# Designing a minibinder against an MpsC domain

A tyrosine lies near the end of an exposed β-strand in the bacterial Na+-translocating membrane potential-generating system MpsC domain-containing protein. That strand and a neighboring helical surface form the site for a 70-residue minibinder. All structures and binding outcomes here are computed, and none has been tested experimentally.

Target sequence: MINEIKKNGKIIDELVTFFLKKKYHQLKMDLNYSQEKTIITIFLGKLTDREFDLIKECFSQKRDRAMEEYGWVLMGESEVSAELNLVGMCVDEFRMERIEEDFVMIELTRYH

Starting binder: QEEEEEEEEALERIESATASMLEMAAEEEADRFTLSLEIFYDDDGDFTSWTLTLEIDGETIEVEYPLRRR

Co-folded model of the target and the binder:
Amino acid sequence: MINEIKKNGKIIDELVTFFLKKKYHQLKMDLNYSQEKTIITIFLGKLTDREFDLIKECFSQKRDRAMEEYGWVLMGESEVSAELNLVGMCVDEFRMERIEEDFVMIELTRYH
Amino acid sequence: QEEEEEEEEALERIESATASMLEMAAEEEADRFTLSLEIFYDDDGDFTSWTLTLEIDGETIEVEYPLRRR
């Protein structure tokens, strides 16, 4: 419960760091917490095909307990640069869509 | 150089505010909550402000903070 909220804080911090430093020019993030899972929805502006594919690759990894443990350790302690791969190690599902050619929506689901 | 420093300061403030709101949700022992962060940009693509909203049981706590004024 409290541990899951702290994990969500690390994920938010990593995502904010990554997207702010990349200057995508539109950023909104919604975190929806419930007892069983957390859903993080990210809205970005229009992305090039290259940007879209790079982000998608970062989240295409399977959640692996050994790699996930490294992800949690590195996320809270890294100040040099944010890495979406670390977030990808810690989530169970992702969905990424272009919306009306103007926006990209990313949905990350982590089961507790 | 100077822009990177301003961005790092804004990032630190966003991270601190986010941690505070998550701590509030934990202290309330909320079974469900929503946290929303939005970054606002001017026409040149620079940050102008950000908002952070926590919603628990239909009650909303919102913080709006301008990035930095020149």

The binder's first strand pairs with the target's through backbone hydrogen bonds, while its first helix lies against target I5, I12, D13, V16 and T17. Each variant is ranked by predicted binding against the template, the best design so far, which is retained unless a variant ranks higher. Substitutions are always in the binder, and target residues are identified as such.

## The helix and the paired strand

Variant 1 combines L11→V, A30→Y, L35→K and G45→A, and ranks far lower. It yields no reliable model of the complex, so any explanation rests on the template. There, helix residue L11 packs against target V16 and T17, and strand residue L35 pairs with target L31. Valine shortens the helix contact, while lysine may bring a charge into nonpolar surroundings.

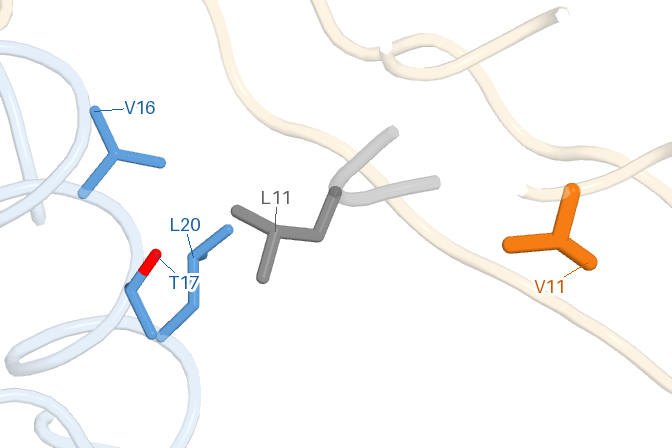
L11→V near target V16, T17 and L20, with the variant laid onto the earlier pose (old side chain gray, new orange, target residues blue). Here and below, any dashes link polar atoms that lie close in one sampled model; the text follows the consensus of the predictions, so the two can differ.

Variant 2, with F33→V, L37→Q and I39→V, also ranks far lower and cannot be placed with confidence. All three positions belong to the paired strand: F33 rests on target I5, L31 and Y33, while L37 and I39 hydrogen-bond to the backbone of target M29 and L27. Shrinking two side chains and making a third polar may remove too much hydrophobic support.

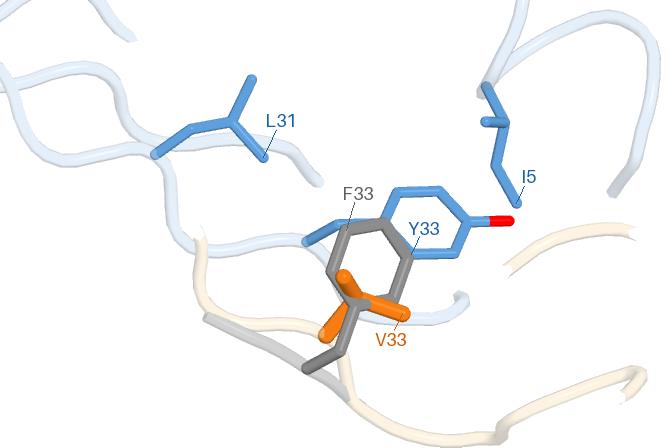
F33→V beside target I5, L31 and Y33.

Variant 3 introduces E15→K, L22→F and R32→E. It ranks higher and becomes the template. On the helix, E15 placed a negative charge near target D13; lysine forms a salt bridge there and preserves the hydrogen bond to target T17. F22 trades leucine's contact with target I5 for a broader patch of N8, G9, I12 and L31. Loop position 32 still touches target S34. Both helix changes are plausible contributors, but neither is isolated.

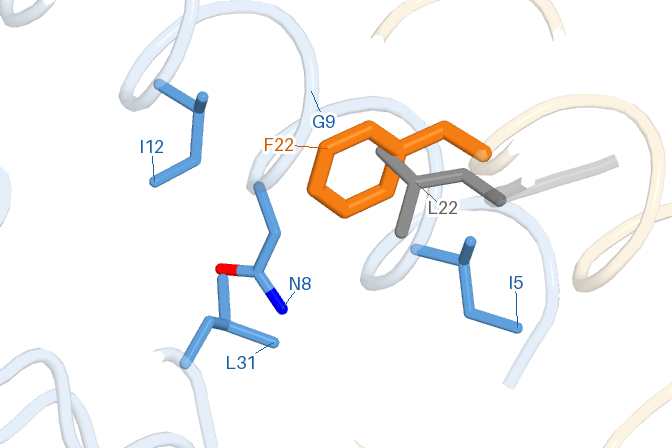
L22→F among target I5, N8, G9, I12 and L31.

With F22→L, L35→W, E38→D and Y41→F, variant 4 ranks about level. L22 returns to target I5, while W35 reaches target I12, M29 and L31, perhaps compensating for the missing ring. Farther along the strand, D38 still touches target K28, and F41 adds target L27 to its contacts with H25 and Q26.

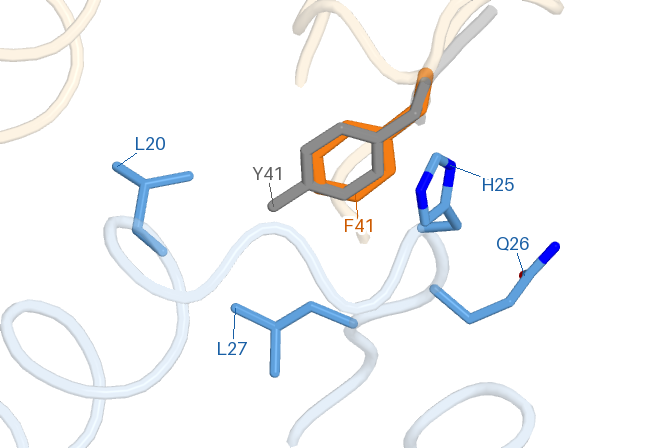
Y41→F near target L20, H25, Q26 and L27.

Variant 5 carries I14→E, K15→E, E32→I and F33→W, and ranks lower. Both new helix glutamates lie close to target D13, and position 15 loses its salt bridge and hydrogen bond. Since I32 and W33 keep their predecessors' partners, charge repulsion is the most visible explanation, although the bulkier ring may also matter.

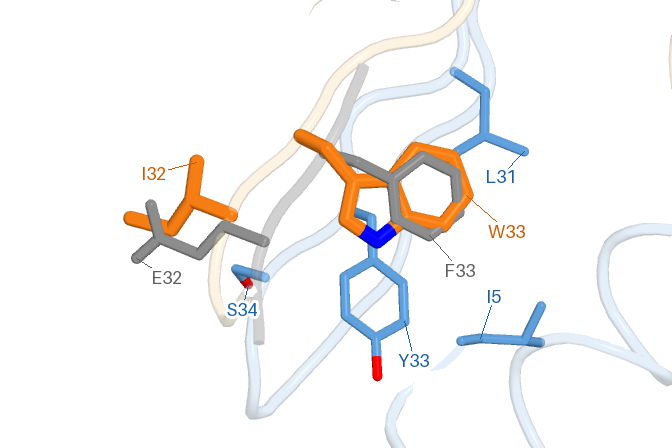
F33→W and E32→I near target I5, L31, Y33 and S34.

## The strand and its flanking loops

Variant 6 brings together Q1→S, D31→K, I39→V and L67→A. It ranks higher, and all four substitutions enter the template. Positions 1 and 67 have no stable target contact. K31 keeps the backbone bond to target Q35 but loses aspartate's additional hydrogen bond, and V39 still packs against target L20 and L27. Elsewhere, I14 gains contact with target L20, and Y41 hydrogen-bonds to that residue's backbone. These small adjustments do not clearly explain the gain.

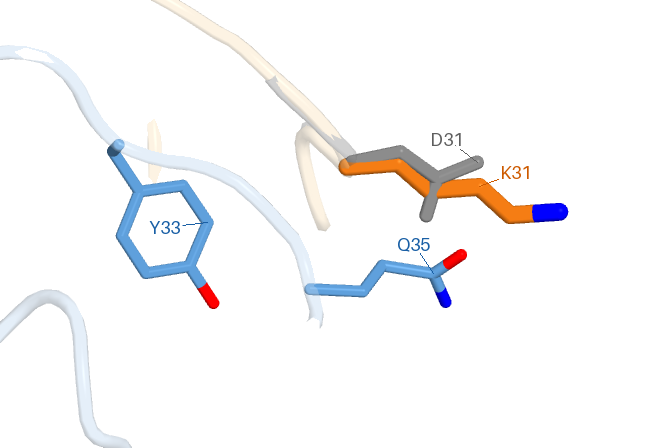
D31→K beside target Y33 and Q35.

F33→L, L35→K, D43→N and G45→Y make up variant 7, which ranks far lower and has no dependable bound structure. The template's loop positions 43 and 45 only graze the target, whereas 33 and 35 lie within the strand pairing. L35→K is shared with variant 1, strengthening the suspicion that a charge is poorly accommodated there.

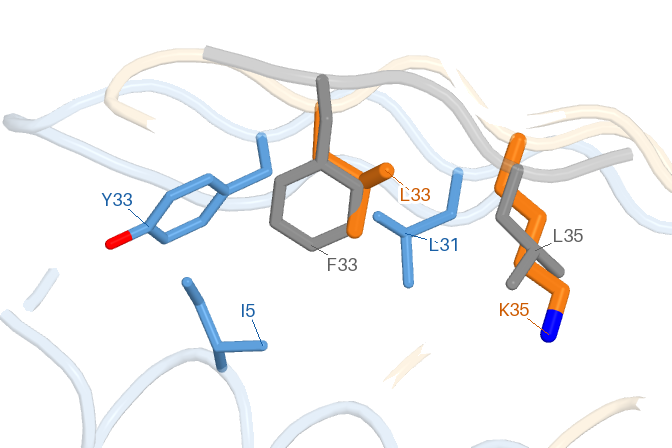
F33→L and L35→K near target I5, L31 and Y33.

Variant 8 contains K15→L, F22→L, K31→D and E59→Q, and its rank is essentially unchanged. L15 packs against target D13 and V16 without a salt bridge, L22 shifts back to target I5, and D31 regains its extra hydrogen bond to target Q35. Position 59 is outside the interface. Avoiding repulsion at position 15 may therefore matter more than pairing charges.

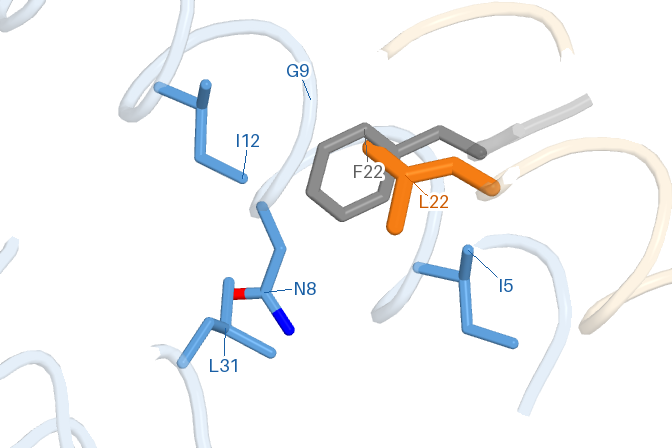
F22→L among target I5, N8, G9, I12 and L31.

Variant 9, carrying E8→S, I14→V, F33→V and L35→F, ranks alongside the template. The helix loses its salt bridge to target K21, and position 14 lets go of target L20. V33 gives up target I5 and L31, but F35 now covers target I12 and L31, so one ring may partly stand in for another. Because this variant holds its rank with both V33 and V39, L37→Q becomes the leading suspect in variant 2, though the backgrounds differ.

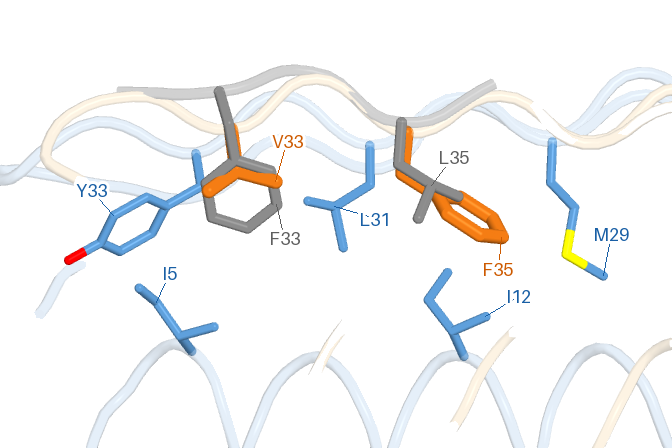
F33→V and L35→F near target I5, I12, M29, L31 and Y33.

The substitutions F22→L, M24→I, A26→E and G45→A leave variant 10 at about the same rank. At the helix end, E26 leaves target I5 but forms a salt bridge with target K6 and a hydrogen bond with target N3. These may offset the narrower packing of L22 and the loss of the K15 salt bridge. Neither I24 nor A45 holds a lasting target contact.

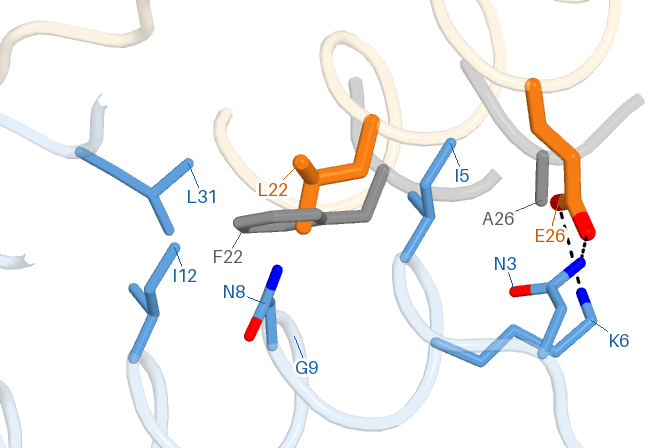
F22→L and A26→E near target N3, I5, K6, N8, G9, I12 and L31.

Variant 11 alters the strand with F33→I, T34→I, S36→K and V39→L, and ranks lower. I33 no longer reaches target L31, I34 only brushes target N32, K36 loses serine's hydrogen bond to target D30, and L39 loses target L20. The backbone bond between K31 and target Q35 also disappears. The fit seems to loosen along the strand, with no new ring at position 35 to compensate.

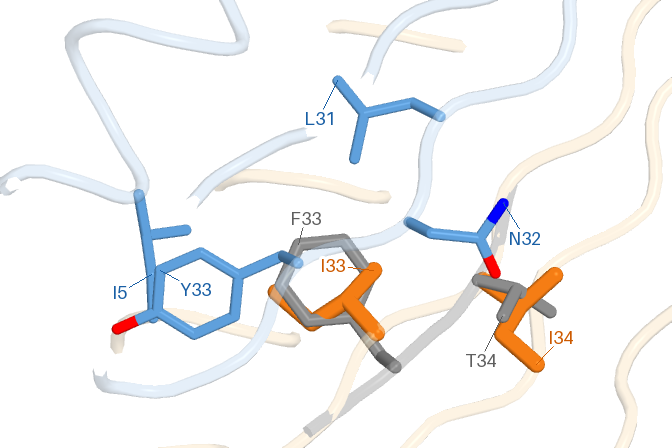
F33→I and T34→I beside target I5, L31, N32 and Y33.

## The target's loop and adjoining helix

Variant 12 combines E8→A, T34→Y, S36→D and Y41→Q, and ranks much like the template. A8 gives up the salt bridge to target K21, while Y34 adds a hydrogen bond to target D30. D36 pairs with target K28 but also approaches the like-charged D30. Q41 keeps the bond to target L20's backbone and adds a backbone bond with target H25. Gains and losses appear to balance.

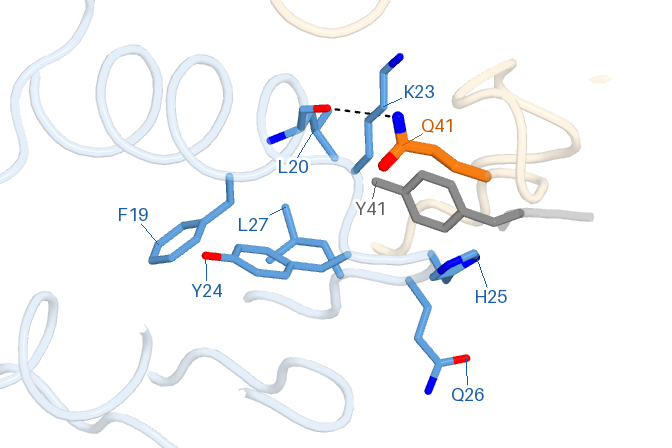
Y41→Q near target F19, L20 and the K23–L27 loop.

Variant 13 carries L11→I, Y41→Q, G45→A and F47→I. It ranks higher and replaces the template. I11 shifts from target V16 and T17 toward K21, retaining L20. Q41 now hydrogen-bonds to the backbone of target Y24 and Q26, a role that suits its flexible amide. A45 packs against target K23 and H25, which glycine only skimmed, and I47 lightly touches target L20. A closer fit around this loop may explain the gain, but Q41 and A45 each appeared earlier without improvement, so the combination may matter.

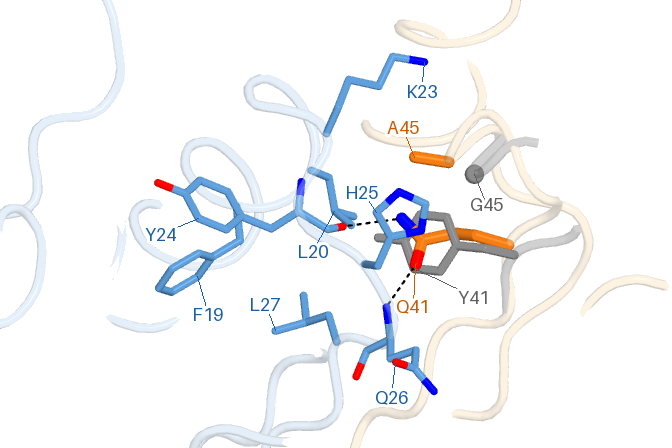
Y41→Q and G45→A near target F19, L20 and the K23–L27 loop.

With I11→T, K15→S, D44→K and A45→Y, variant 14 ranks lower. T11 keeps the same partners but is more polar. S15 hydrogen-bonds to target D13, yet loses target V16 and T17. In the loop, K44 makes no stable contact, Y45 touches only target H25, and D46 loses its salt bridge to target K23. Both the helix and the loop plausibly contribute to the decline.

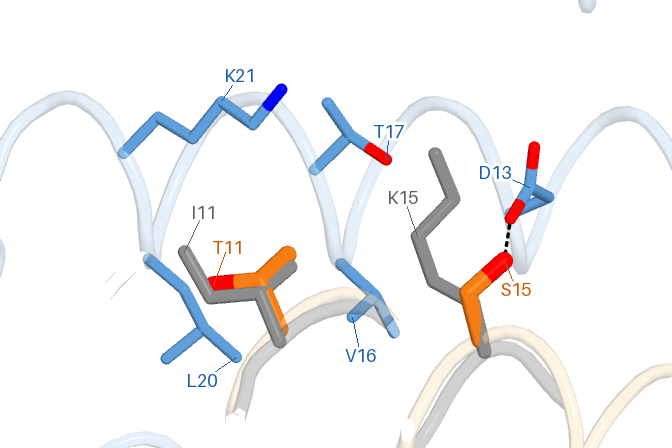
I11→T and K15→S near target D13, V16, T17, L20 and K21.

## Contacts along the binder's helix and strand

Variant 15 introduces E7→Q, F22→L, D43→E and A45→G, with no appreciable change in rank. Q7 loses the salt bridge to target K23, L22 again contacts only target I5, and G45 loosens its hold on the target loop. E43 remains marginal, and the K15 salt bridge disappears. The contacts do not explain why these losses cost so little, but they suggest that none is essential.

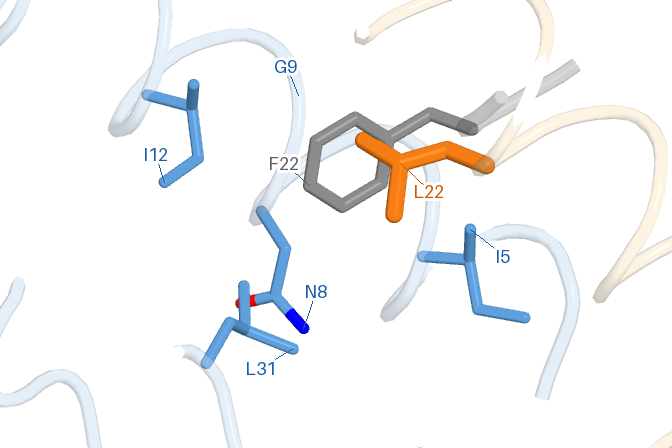
F22→L beside target I5, N8, G9, I12 and L31.

Variant 16, made with F22→Y, F33→W, E38→M and V39→I, ranks lower. Y22 retains phenylalanine's contacts and adds packing and a hydrogen bond to the backbone of target I5, while W33 loses contact with that same residue. M38 and I39 keep their predecessors' partners. Both variants containing W33 rank lower, suggesting that tryptophan fits poorly, although it is never tested alone.

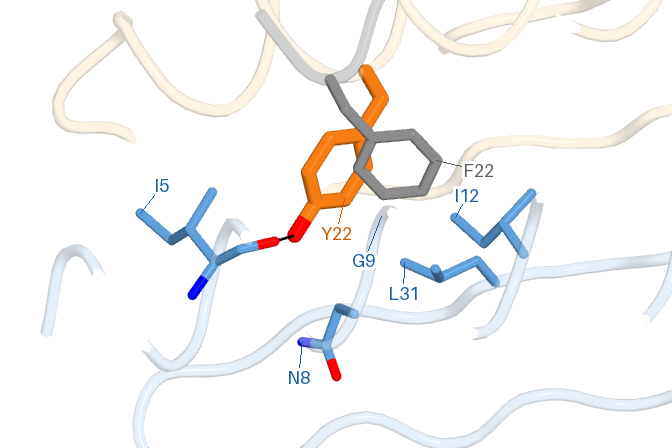
F22→Y among target I5, N8, G9, I12 and L31.

## What the target wants from a binder

The best design is variant 13, which accumulates the substitutions of variants 3, 6 and 13. It ranks far higher than the starting binder and has a confidently predicted interface.

Final binder: SEEEEEEEEAIERIKSATASMFEMAAEEEAKEFTLSLEVFQDDDADITSWTLTLEIDGETIEVEYPARRR

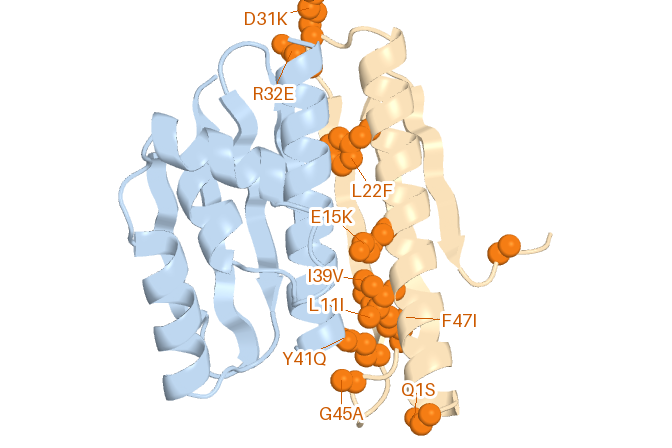
The final complex, with the target pale blue, the binder pale orange and side chains that differ from the start shown as orange spheres.

The predictions favor a strand that pairs with the target from L27 to Q35, supported by nonpolar side chains at binder positions 33, 35, 37 and 39. Phenylalanine suits position 33, beside target I5, L31 and Y33; smaller residues there hold their rank only alongside a ring at 35. Leucine or a nonpolar aromatic residue fits at 35, leucine at 37 and valine at 39.

On the helix, they favor a hydrophobic residue such as isoleucine at 11, a long side chain without negative charge at 15, and phenylalanine or leucine at 22. Near the target loop, the best combination has glutamine at 41 to reach the backbone and a small alanine at 45. The salt bridges from positions 7 and 8 appear dispensable.

The features to avoid, all inferred from grouped substitutions, are acidic residues facing target D13, lysine at 35, glutamine at 37 and tryptophan at 33.